Interviewer: The target is the bacterial large ribosomal subunit protein uL24: MKKIKIKKDDQVLVIAGKDKGKKGNVIRVITSKNQAVVEGVNISTRHIKARPGVSQTGIVKGESPIHISNLLLVDPETGKSGRAYKKKLEDGSKVRMVKSGRR

The starting design is an antibody Fv: VH: QVQLQQPGAELVKPGASVKLSCKASGYTFTDYFMHWVKQRPGRGLEWIGRIYPGDGNTKYNEKFKSKATLTVDKPSSTAYMQLSSLTSEDSAVYYCARKIYSLGYGLDYWGQGTTVTVSS VL: QAVVTQESALTTSPGETVTLTCRSSTGAVTNGYLANWVQEKPDHLFTGLIGGTSKRVPGVPARFSGSLIGNKAALTITGAQTEDEAIYFCALLYNGLWVFGGGTKLTVL

Here is the predicted structure of the unmutated complex.
Amino acid sequence: MKKIKIKKDDQVLVIAGKDKGKKGNVIRVITSKNQAVVEGVNISTRHIKARPGVSQTGIVKGESPIHISNLLLVDPETGKSGRAYKKKLEDGSKVRMVKSGRR
Amino acid sequence: QVQLQQPGAELVKPGASVKLSCKASGYTFTDYFMHWVKQRPGRGLEWIGRIYPGDGNTKYNEKFKSKATLTVDKPSSTAYMQLSSLTSEDSAVYYCARKIYSLGYGLDYWGQGTTVTVSS
Amino acid sequence: QAVVTQESALTTSPGETVTLTCRSSTGAVTNGYLANWVQEKPDHLFTGLIGGTSKRVPGVPARFSGSLIGNKAALTITGAQTEDEAIYFCALLYNGLWVFGGGTKLTVL
Repeated sequence: MKKIKIKKDDQVLVIAGKDKGKKGNVIRVITSKNQAVVEGVNISTRHIKARPGVSQTGIVKGESPIHISNLLLVDPETGKSGRAYKKKLEDGSKVRMVKSGRR
Repeated sequence: QVQLQQPGAELVKPGASVKLSCKASGYTFTDYFMHWVKQRPGRGLEWIGRIYPGDGNTKYNEKFKSKATLTVDKPSSTAYMQLSSLTSEDSAVYYCARKIYSLGYGLDYWGQGTTVTVSS
Repeated sequence: QAVVTQESALTTSPGETVTLTCRSSTGAVTNGYLANWVQEKPDHLFTGLIGGTSKRVPGVPARFSGSLIGNKAALTITGAQTEDEAIYFCALLYNGLWVFGGGTKLTVL
């Protein structure tokens, strides 16, 4: 997977693992680890102990990060999924495009 | 600069067909969806459908699926909408509007519309 | 069928901040609805303002901004001007299908 430009609120398709075939919205991106947290994807249960600076403790169920290599960008207008690339427009701005090939 | 040129008016008879044009200039025609929108007084705007000139892919509002046919001519950078079996309900102003084939951008440039009048 | 609802009319004054809203009958409006805002002036002069909820079309004055407020899409005009008197439509994307709101007539007095 080439570097993809995944952003918060993007719709993505999971292409590997237990959640393969799921689509969900990106809750956040963890750029340092090339990971994203996706709504409804990679749900796990954790026991979180009380510590300074931790606002939620106990048994917690939530979305764990998934590596961006397991995700394709979905174009919500067409429903097509694929690798993202950037295209420079006539006014000099860059936009993200979805290369055709997966749904 | 970006322009979408539409004829100002079409007068047609009930039961006939009309083919409306939208000539694009000032941008790469195949990089943008072309959308078509209907406006009648007091009824707001209705989305008819869109075509992607890059591959000819179409999507229609179900209400218009049997009424409208969207096509393009890439060499002339012209989008077309054919309206069939015209009735008085088809009298309206019809707009073309473009949208980038990408995430997060909007319907930025609009034609000035073609007024279609279906005479009894 | 999804219904997109806007205020029918709003009045403001030059220099004031006014916010127009765009509500979906199906629930809270998120960024995935790709909210669009367009301006109609006489005679059928349509100009795109905002797409993708908050992305200003190049050349649109900075006083126009888009956001999500209270489960609705919103168009905010900060420091309204007399030339902003117009009809404003929003459109929301539902599974590849666009639905327009009824439009808001903005009067600037």

How does it sit?

Designer: Heavy-chain CDR3 lies against target Leu89 and Val95 to Met97, while both chains surround the target loop from Pro76 to Thr78. H: and L: mark heavy and light chain residues, numbered sequentially along each chain; target residues have no prefix. Nothing here has been made or measured, so all structures and binding effects are predictions. Each step is compared with the parent, the best design so far.

Interviewer: What does H:F33L do?

Designer: H:Phe33 in CDR1 rests on Glu77 and Thr78. Predicted binding is unchanged, so the parent stays. Leucine keeps only the Glu77 contact, while H:Ile100 picks up Met97. The ring seems dispensable.

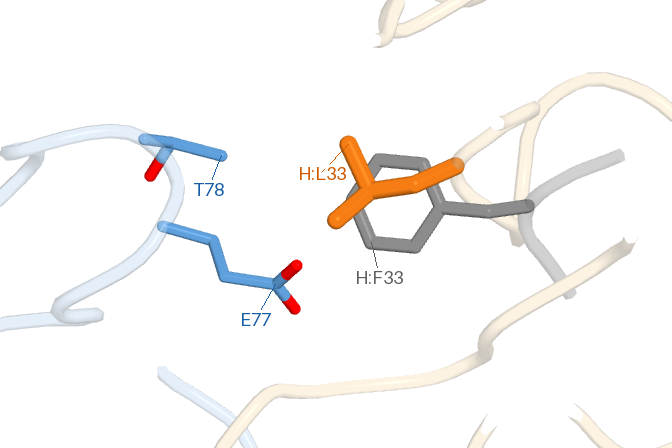
H:F33L beside Glu77 and Thr78, with the old side chain gray, the new one orange and target residues blue. Here and below, any dashes link polar atoms that lie close in one sampled model; only those that persist from model to model count as bonds in the text.

Interviewer: H:His35 hydrogen-bonds to Glu77. What about H:H35K?

Designer: The calculation has no preference. Lysine forms a salt bridge instead, but Glu77 already pairs with H:Lys99, so another charge may add little.

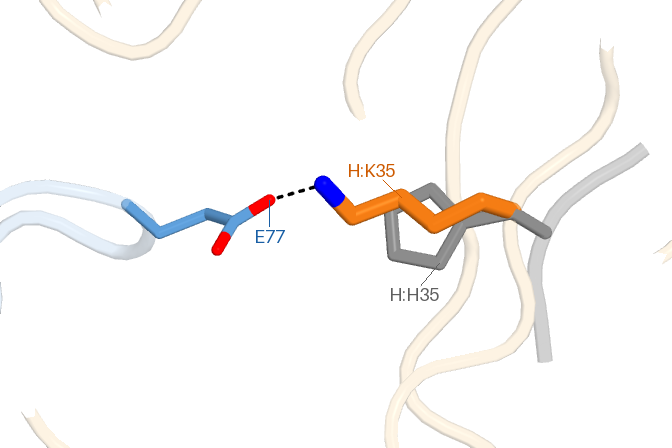
H:H35K with Glu77.

Interviewer: And H:D31T+L:W98T?

Designer: H:Asp31 forms a salt bridge with Lys87, and L:Trp98 in CDR3 lies against Glu77 and hydrogen-bonds to it. The pair is level with the parent by the score. Both threonines largely lose touch with the target, and the contacts don't explain why that is tolerated.

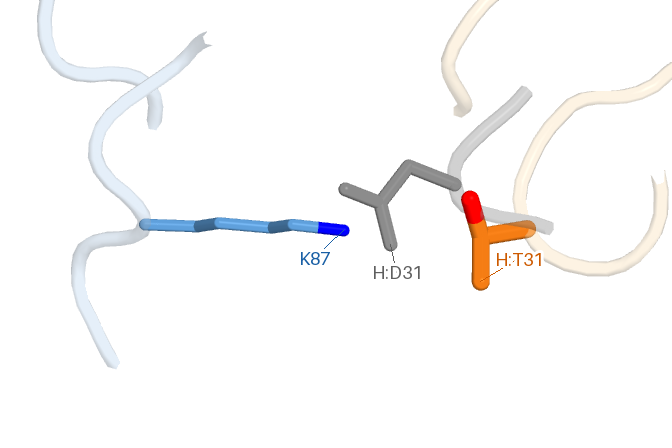
H:D31T with Lys87.

Interviewer: How does H:R50M+H:L103E fare?

Designer: H:Arg50 grazes Glu77 and Thr78. H:Leu103 nestles against Leu73, Asp75, Pro76 and Arg96, with a backbone hydrogen bond to Arg96. Predicted binding holds steady. Methionine settles on Glu77 and Thr78; glutamate pairs with Lys7 and Arg96 and bonds to the Arg96 backbone, but nears Asp10. The salt bridges may offset repulsion and lost packing.

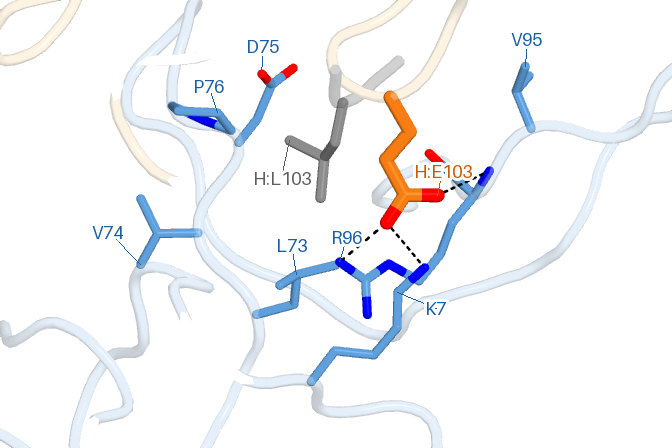
H:L103E among Lys7, Leu73, Asp75, Pro76 and Arg96.

Interviewer: In light-chain CDR1, L:Asn31 touches and hydrogen-bonds to Asp9. What follows from L:N31F?

Designer: The score stays about the same. Phenylalanine lies against Asp9 without the bond, while H:Ser102 gains one to the Arg96 backbone, possibly compensating.

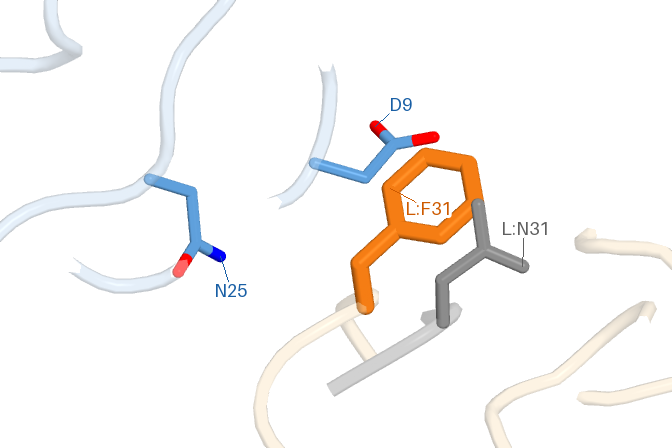
L:N31F near Asp9 and Asn25.

Interviewer: And L:N31H, at the same Asp9 contact?

Designer: Predicted binding is again unchanged. Histidine preserves both the packing and the hydrogen bond, so this position appears permissive.

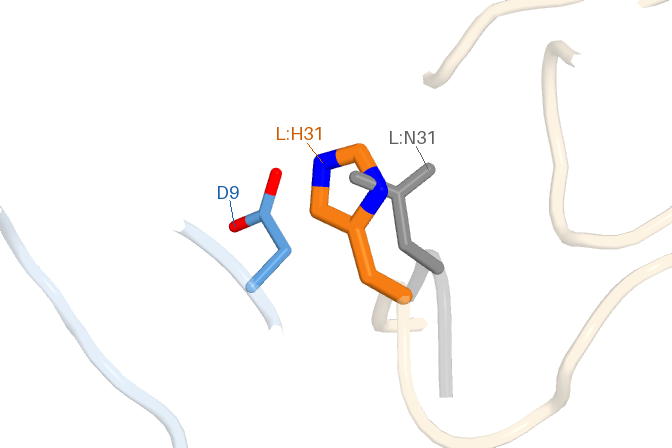
L:N31H with Asp9.

Interviewer: What about H:K99T+H:Y101W in CDR3?

Designer: H:Lys99 supplies the salt bridge to Glu77, and H:Tyr101 leans on Met97. The pair is disfavored by the calculation and dropped. No reliable pose emerges, so new contacts can't be read. Lost charge pairing or added bulk could be responsible.

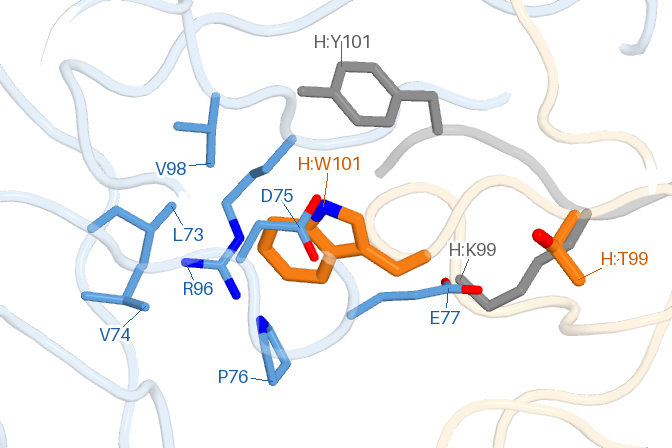
H:K99T+H:Y101W laid onto the parent's pose, near Asp75, Glu77 and Arg96.

Interviewer: H:Tyr105 covers Val95. Does H:Y105M matter?

Designer: Predicted binding hardly moves. Methionine covers Val95 too, suggesting that the contact needs no aromatic ring.

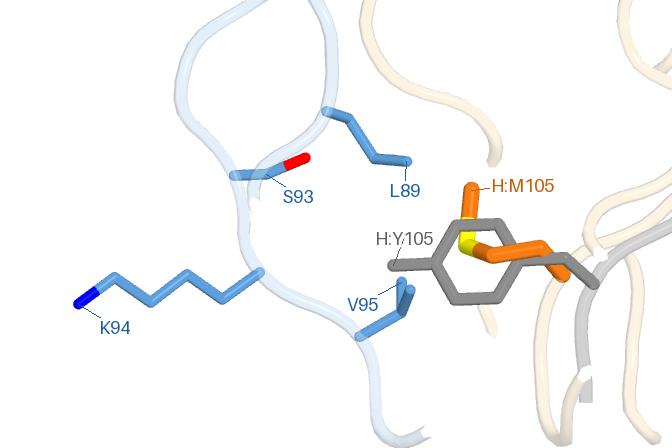
H:Y105M near Leu89 and Val95.

Interviewer: What happens with H:D31Q+H:Y32W?

Designer: H:Asp31 pairs with Lys87, and H:Tyr32 hydrogen-bonds to Glu90. The calculation rates the variant alongside the parent. Glutamine hydrogen-bonds to Lys87, tryptophan moves onto Leu89, and H:Phe33 leaves Glu77. It looks like an even exchange of contacts.

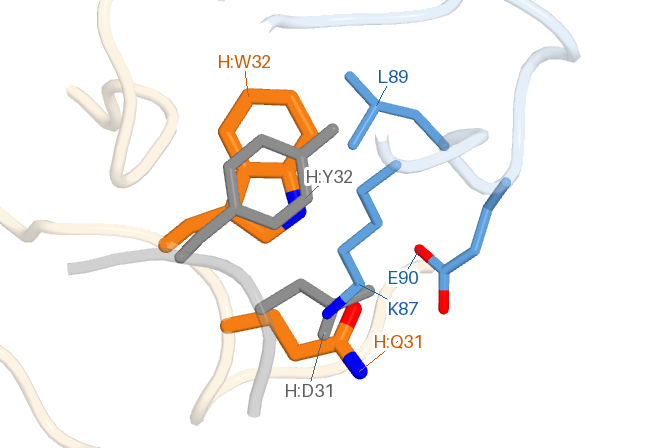
H:D31Q+H:Y32W with Lys87, Leu89 and Glu90.

Interviewer: And H:F33L+L:G96A?

Designer: H:Phe33 sits on Glu77 and Thr78, while L:Gly96 only skims Pro76 and Glu77. Predicted binding is unchanged, and the starting design remains the parent. Leucine retains Glu77, and alanine is probably too short to add anything. H:Tyr32 loses Glu90 and L:Leu34 loses Pro76, without evident cost.

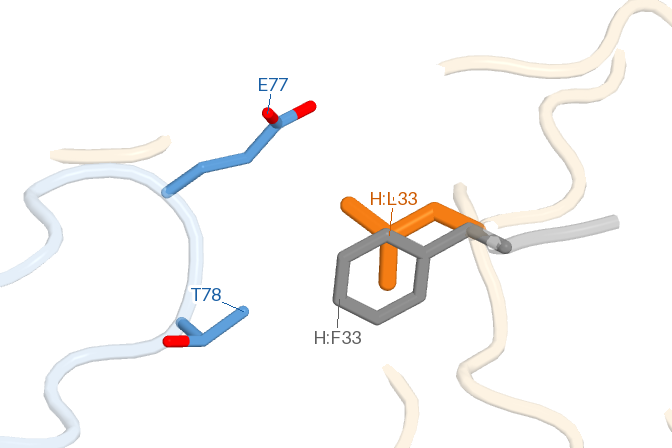
H:F33L beside Glu77 and Thr78.

Interviewer: What comes of H:K99T+H:L103A?

Designer: These replace the lysine paired with Glu77 and the leucine lodged between Leu73, Pro76 and Arg96. Predicted binding is reduced, and the model settles on no trustworthy pose. Both variants lacking H:Lys99 suffer, which points to its salt bridge, though neither isolates it.

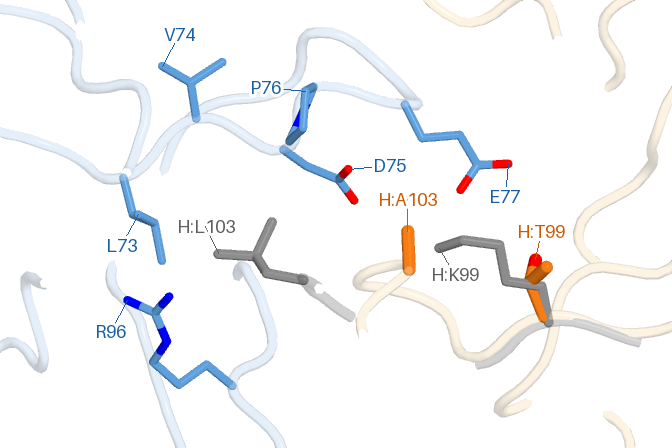
H:K99T+H:L103A laid onto the parent's pose, near Leu73, Pro76, Glu77 and Arg96.

Interviewer: How about H:Y101D+L:G96R?

Designer: H:Tyr101 touches Met97, and L:Gly96 scarcely reaches Pro76 and Glu77. Predicted binding is improved, making this the new parent. Arginine extends along Glu77 and Thr78 and hydrogen-bonds to the Thr78 backbone, while H:Thr28 gains a bond to Glu90. The new aspartate lies near Asp75, and H:Asp31 near Glu90, both like-charge pairings. Arginine's reach is a plausible source of the gain, but the changes come together.

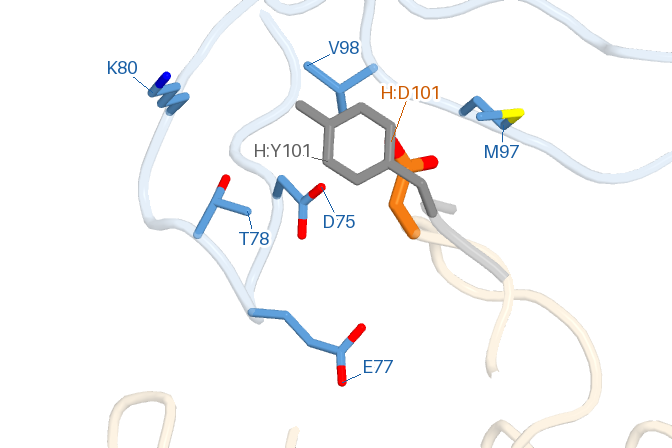
H:Y101D near Asp75, Glu77 and Met97.

Interviewer: From there, what does H:R50L+L:L34Y do?

Designer: H:Arg50 now hydrogen-bonds to the Glu77 backbone, and L:Leu34 rests on Pro76. The variant is inferior by the score and set aside. Leucine touches Glu77 without that bond, and tyrosine stays on Pro76. Other contacts shuffle, including loss of the H:Asp31 salt bridge. The missing backbone bond or the larger ring may be the cost.

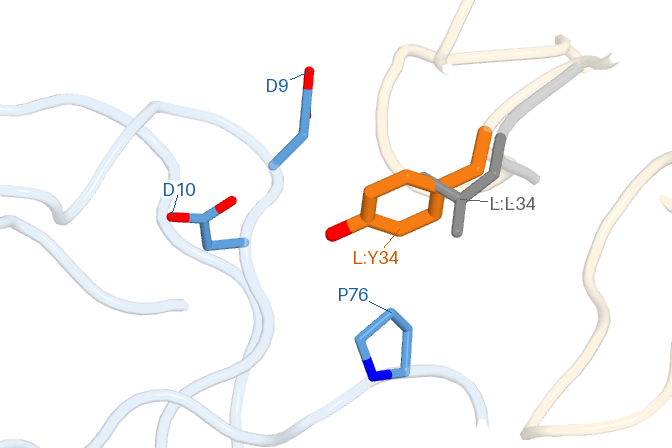
L:L34Y with Asp9, Asp10 and Pro76.

Interviewer: H:Ile100 lies against Leu89 and Met97. What about H:I100L?

Designer: Predicted binding is greatly improved, and the change is carried forward. Leucine contacts Lys87 and Met97. L:Thr30 now meets Asp9, and L:Lys55 touches Val95 and hydrogen-bonds to Ser93, while H:Thr28 and H:Asp31 give up their bonds to Glu90 and Lys87. Moving the side chain's branch outward may let the light chain seat more closely.

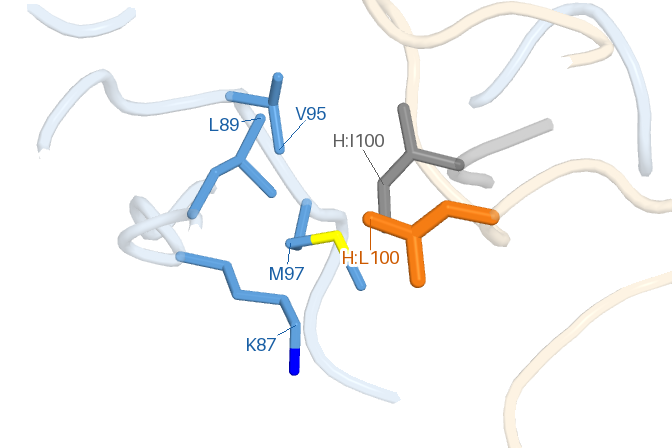
H:I100L among Lys87, Leu89, Val95 and Met97.

Interviewer: L:Trp98 still touches and hydrogen-bonds to Glu77. And L:W98L?

Designer: The calculation strongly disfavors it. Leucine makes no lasting contact, and L:Leu93 loses Glu77, L:Lys55 loses Ser93 and L:Pro58 loses Leu89, despite some heavy-chain gains. Threonine was tolerated here alongside H:D31T in the starting design, so reliance on tryptophan may be specific to this parent's fit.

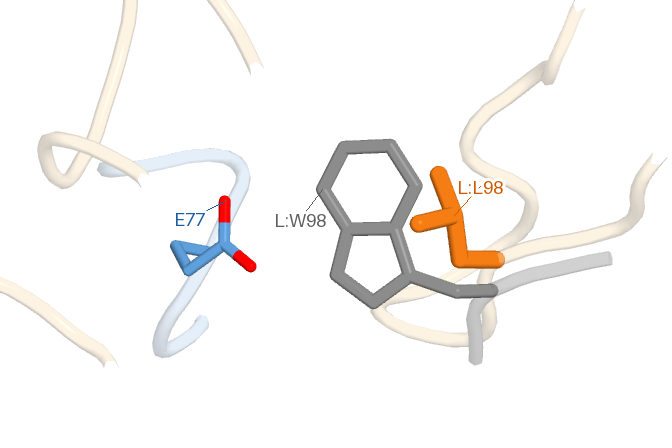
L:W98L with Glu77.

Interviewer: What does L:N31Y+L:R96G give?

Designer: L:Asn31 bonds to Asp9 through both backbone and side chain, and L:Arg96 lies along Glu77 and Thr78. Predicted binding is reduced, so the parent stands. Tyrosine touches Asp9 without those bonds, and glycine hardly reaches the loop. Since L:Asn31 accepted rings earlier, I suspect the lost arginine, although either could matter.

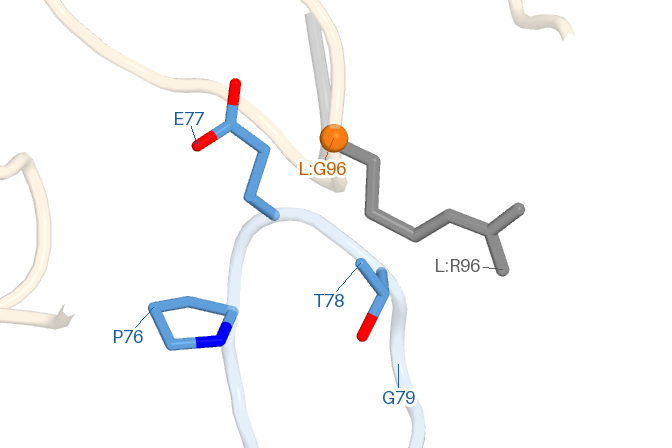
L:R96G beside Pro76, Glu77 and Thr78.

Interviewer: And H:F33N+H:Y105S?

Designer: Here H:Phe33 touches Thr78, and H:Tyr105 touches Leu89 and Val95. The pair is superior by the score and becomes the parent. Asparagine has no stable contact and serine just brushes Val95, while H:Leu103 regains packing against Arg96. Less bulk might let CDR3 settle, but the contacts explain little.

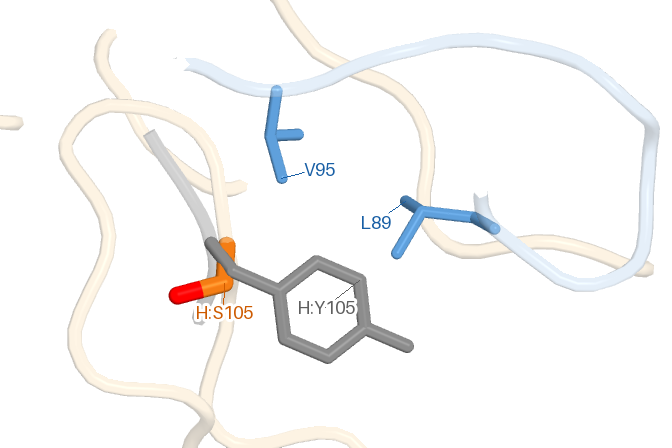
H:Y105S with Leu89 and Val95.

Interviewer: What about H:L103A+H:G104D?

Designer: H:Leu103 fits against Leu73, Pro76 and Arg96 with its backbone bond, and H:Gly104 is in faint contact with Val95. Predicted binding is sharply reduced. Alanine loses the bond and nearly all the packing. Aspartate pairs with Lys7 and Arg96 and bonds to the Arg96 backbone, but L:Thr30 loses Asp9 and L:Lys55 loses Ser93. The shortened side chain, a loop strained without glycine, or both may outweigh those new bonds.

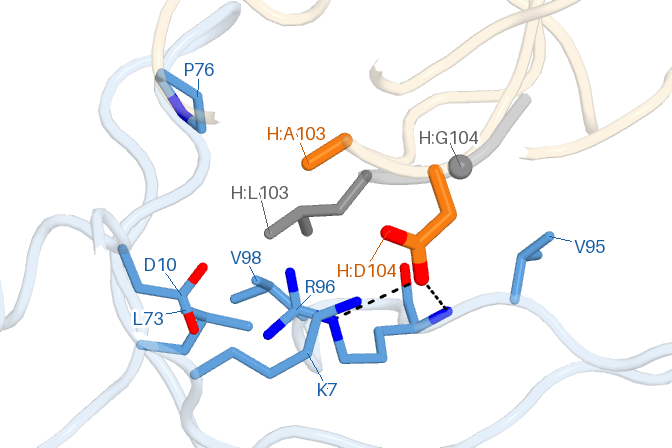
H:L103A+H:G104D among Lys7, Leu73, Pro76, Val95 and Arg96.

Interviewer: Which design is best overall?

Designer: It carries H:F33N+H:I100L+H:Y101D+H:Y105S+L:G96R, is far superior to the start by the score, and has a confidently predicted interface: VH: QVQLQQPGAELVKPGASVKLSCKASGYTFTDYNMHWVKQRPGRGLEWIGRIYPGDGNTKYNEKFKSKATLTVDKPSSTAYMQLSSLTSEDSAVYYCARKLDSLGSGLDYWGQGTTVTVSS VL: QAVVTQESALTTSPGETVTLTCRSSTGAVTNGYLANWVQEKPDHLFTGLIGGTSKRVPGVPARFSGSLIGNKAALTITGAQTEDEAIYFCALLYNRLWVFGGGTKLTVL

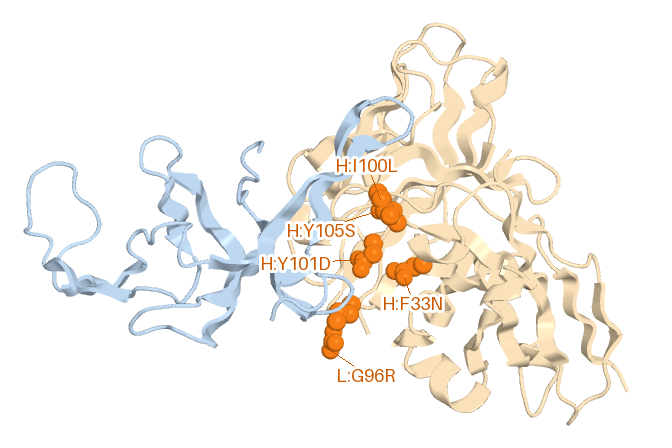
The whole final complex, target pale blue and binder pale orange, with side chains that differ from the start as orange spheres.

Interviewer: So what does this target want from a binder?

Designer: The predictions favor surrounding Glu77 and its loop with positive charge and hydrogen-bond donors: H:Lys99 for the salt bridge, L:Arg96 for reach to Thr78, and L:Trp98 for packing and a bond. Along the strands they favor leucines, with H:Leu100 against Lys87 and Met97, and H:Leu103 against Leu73, Pro76 and Arg96, keeping its backbone bond. L:Asn31 at Asp9 and L:Lys55 at Ser93 and Val95 add polar support.

Small polar residues serve at H:33 and H:105. H:Asp101 remains near Asp75 and Glu77, so its charge is no model to copy. The calculations argue against replacing L:Trp98 with leucine in the refined interface, and against the paired changes that remove H:Lys99, H:Leu103 with H:Gly104, or H:Arg50 with L:Leu34. Extra salt bridges do not reliably improve predicted binding; the largest gain comes from reshaping one nonpolar side chain.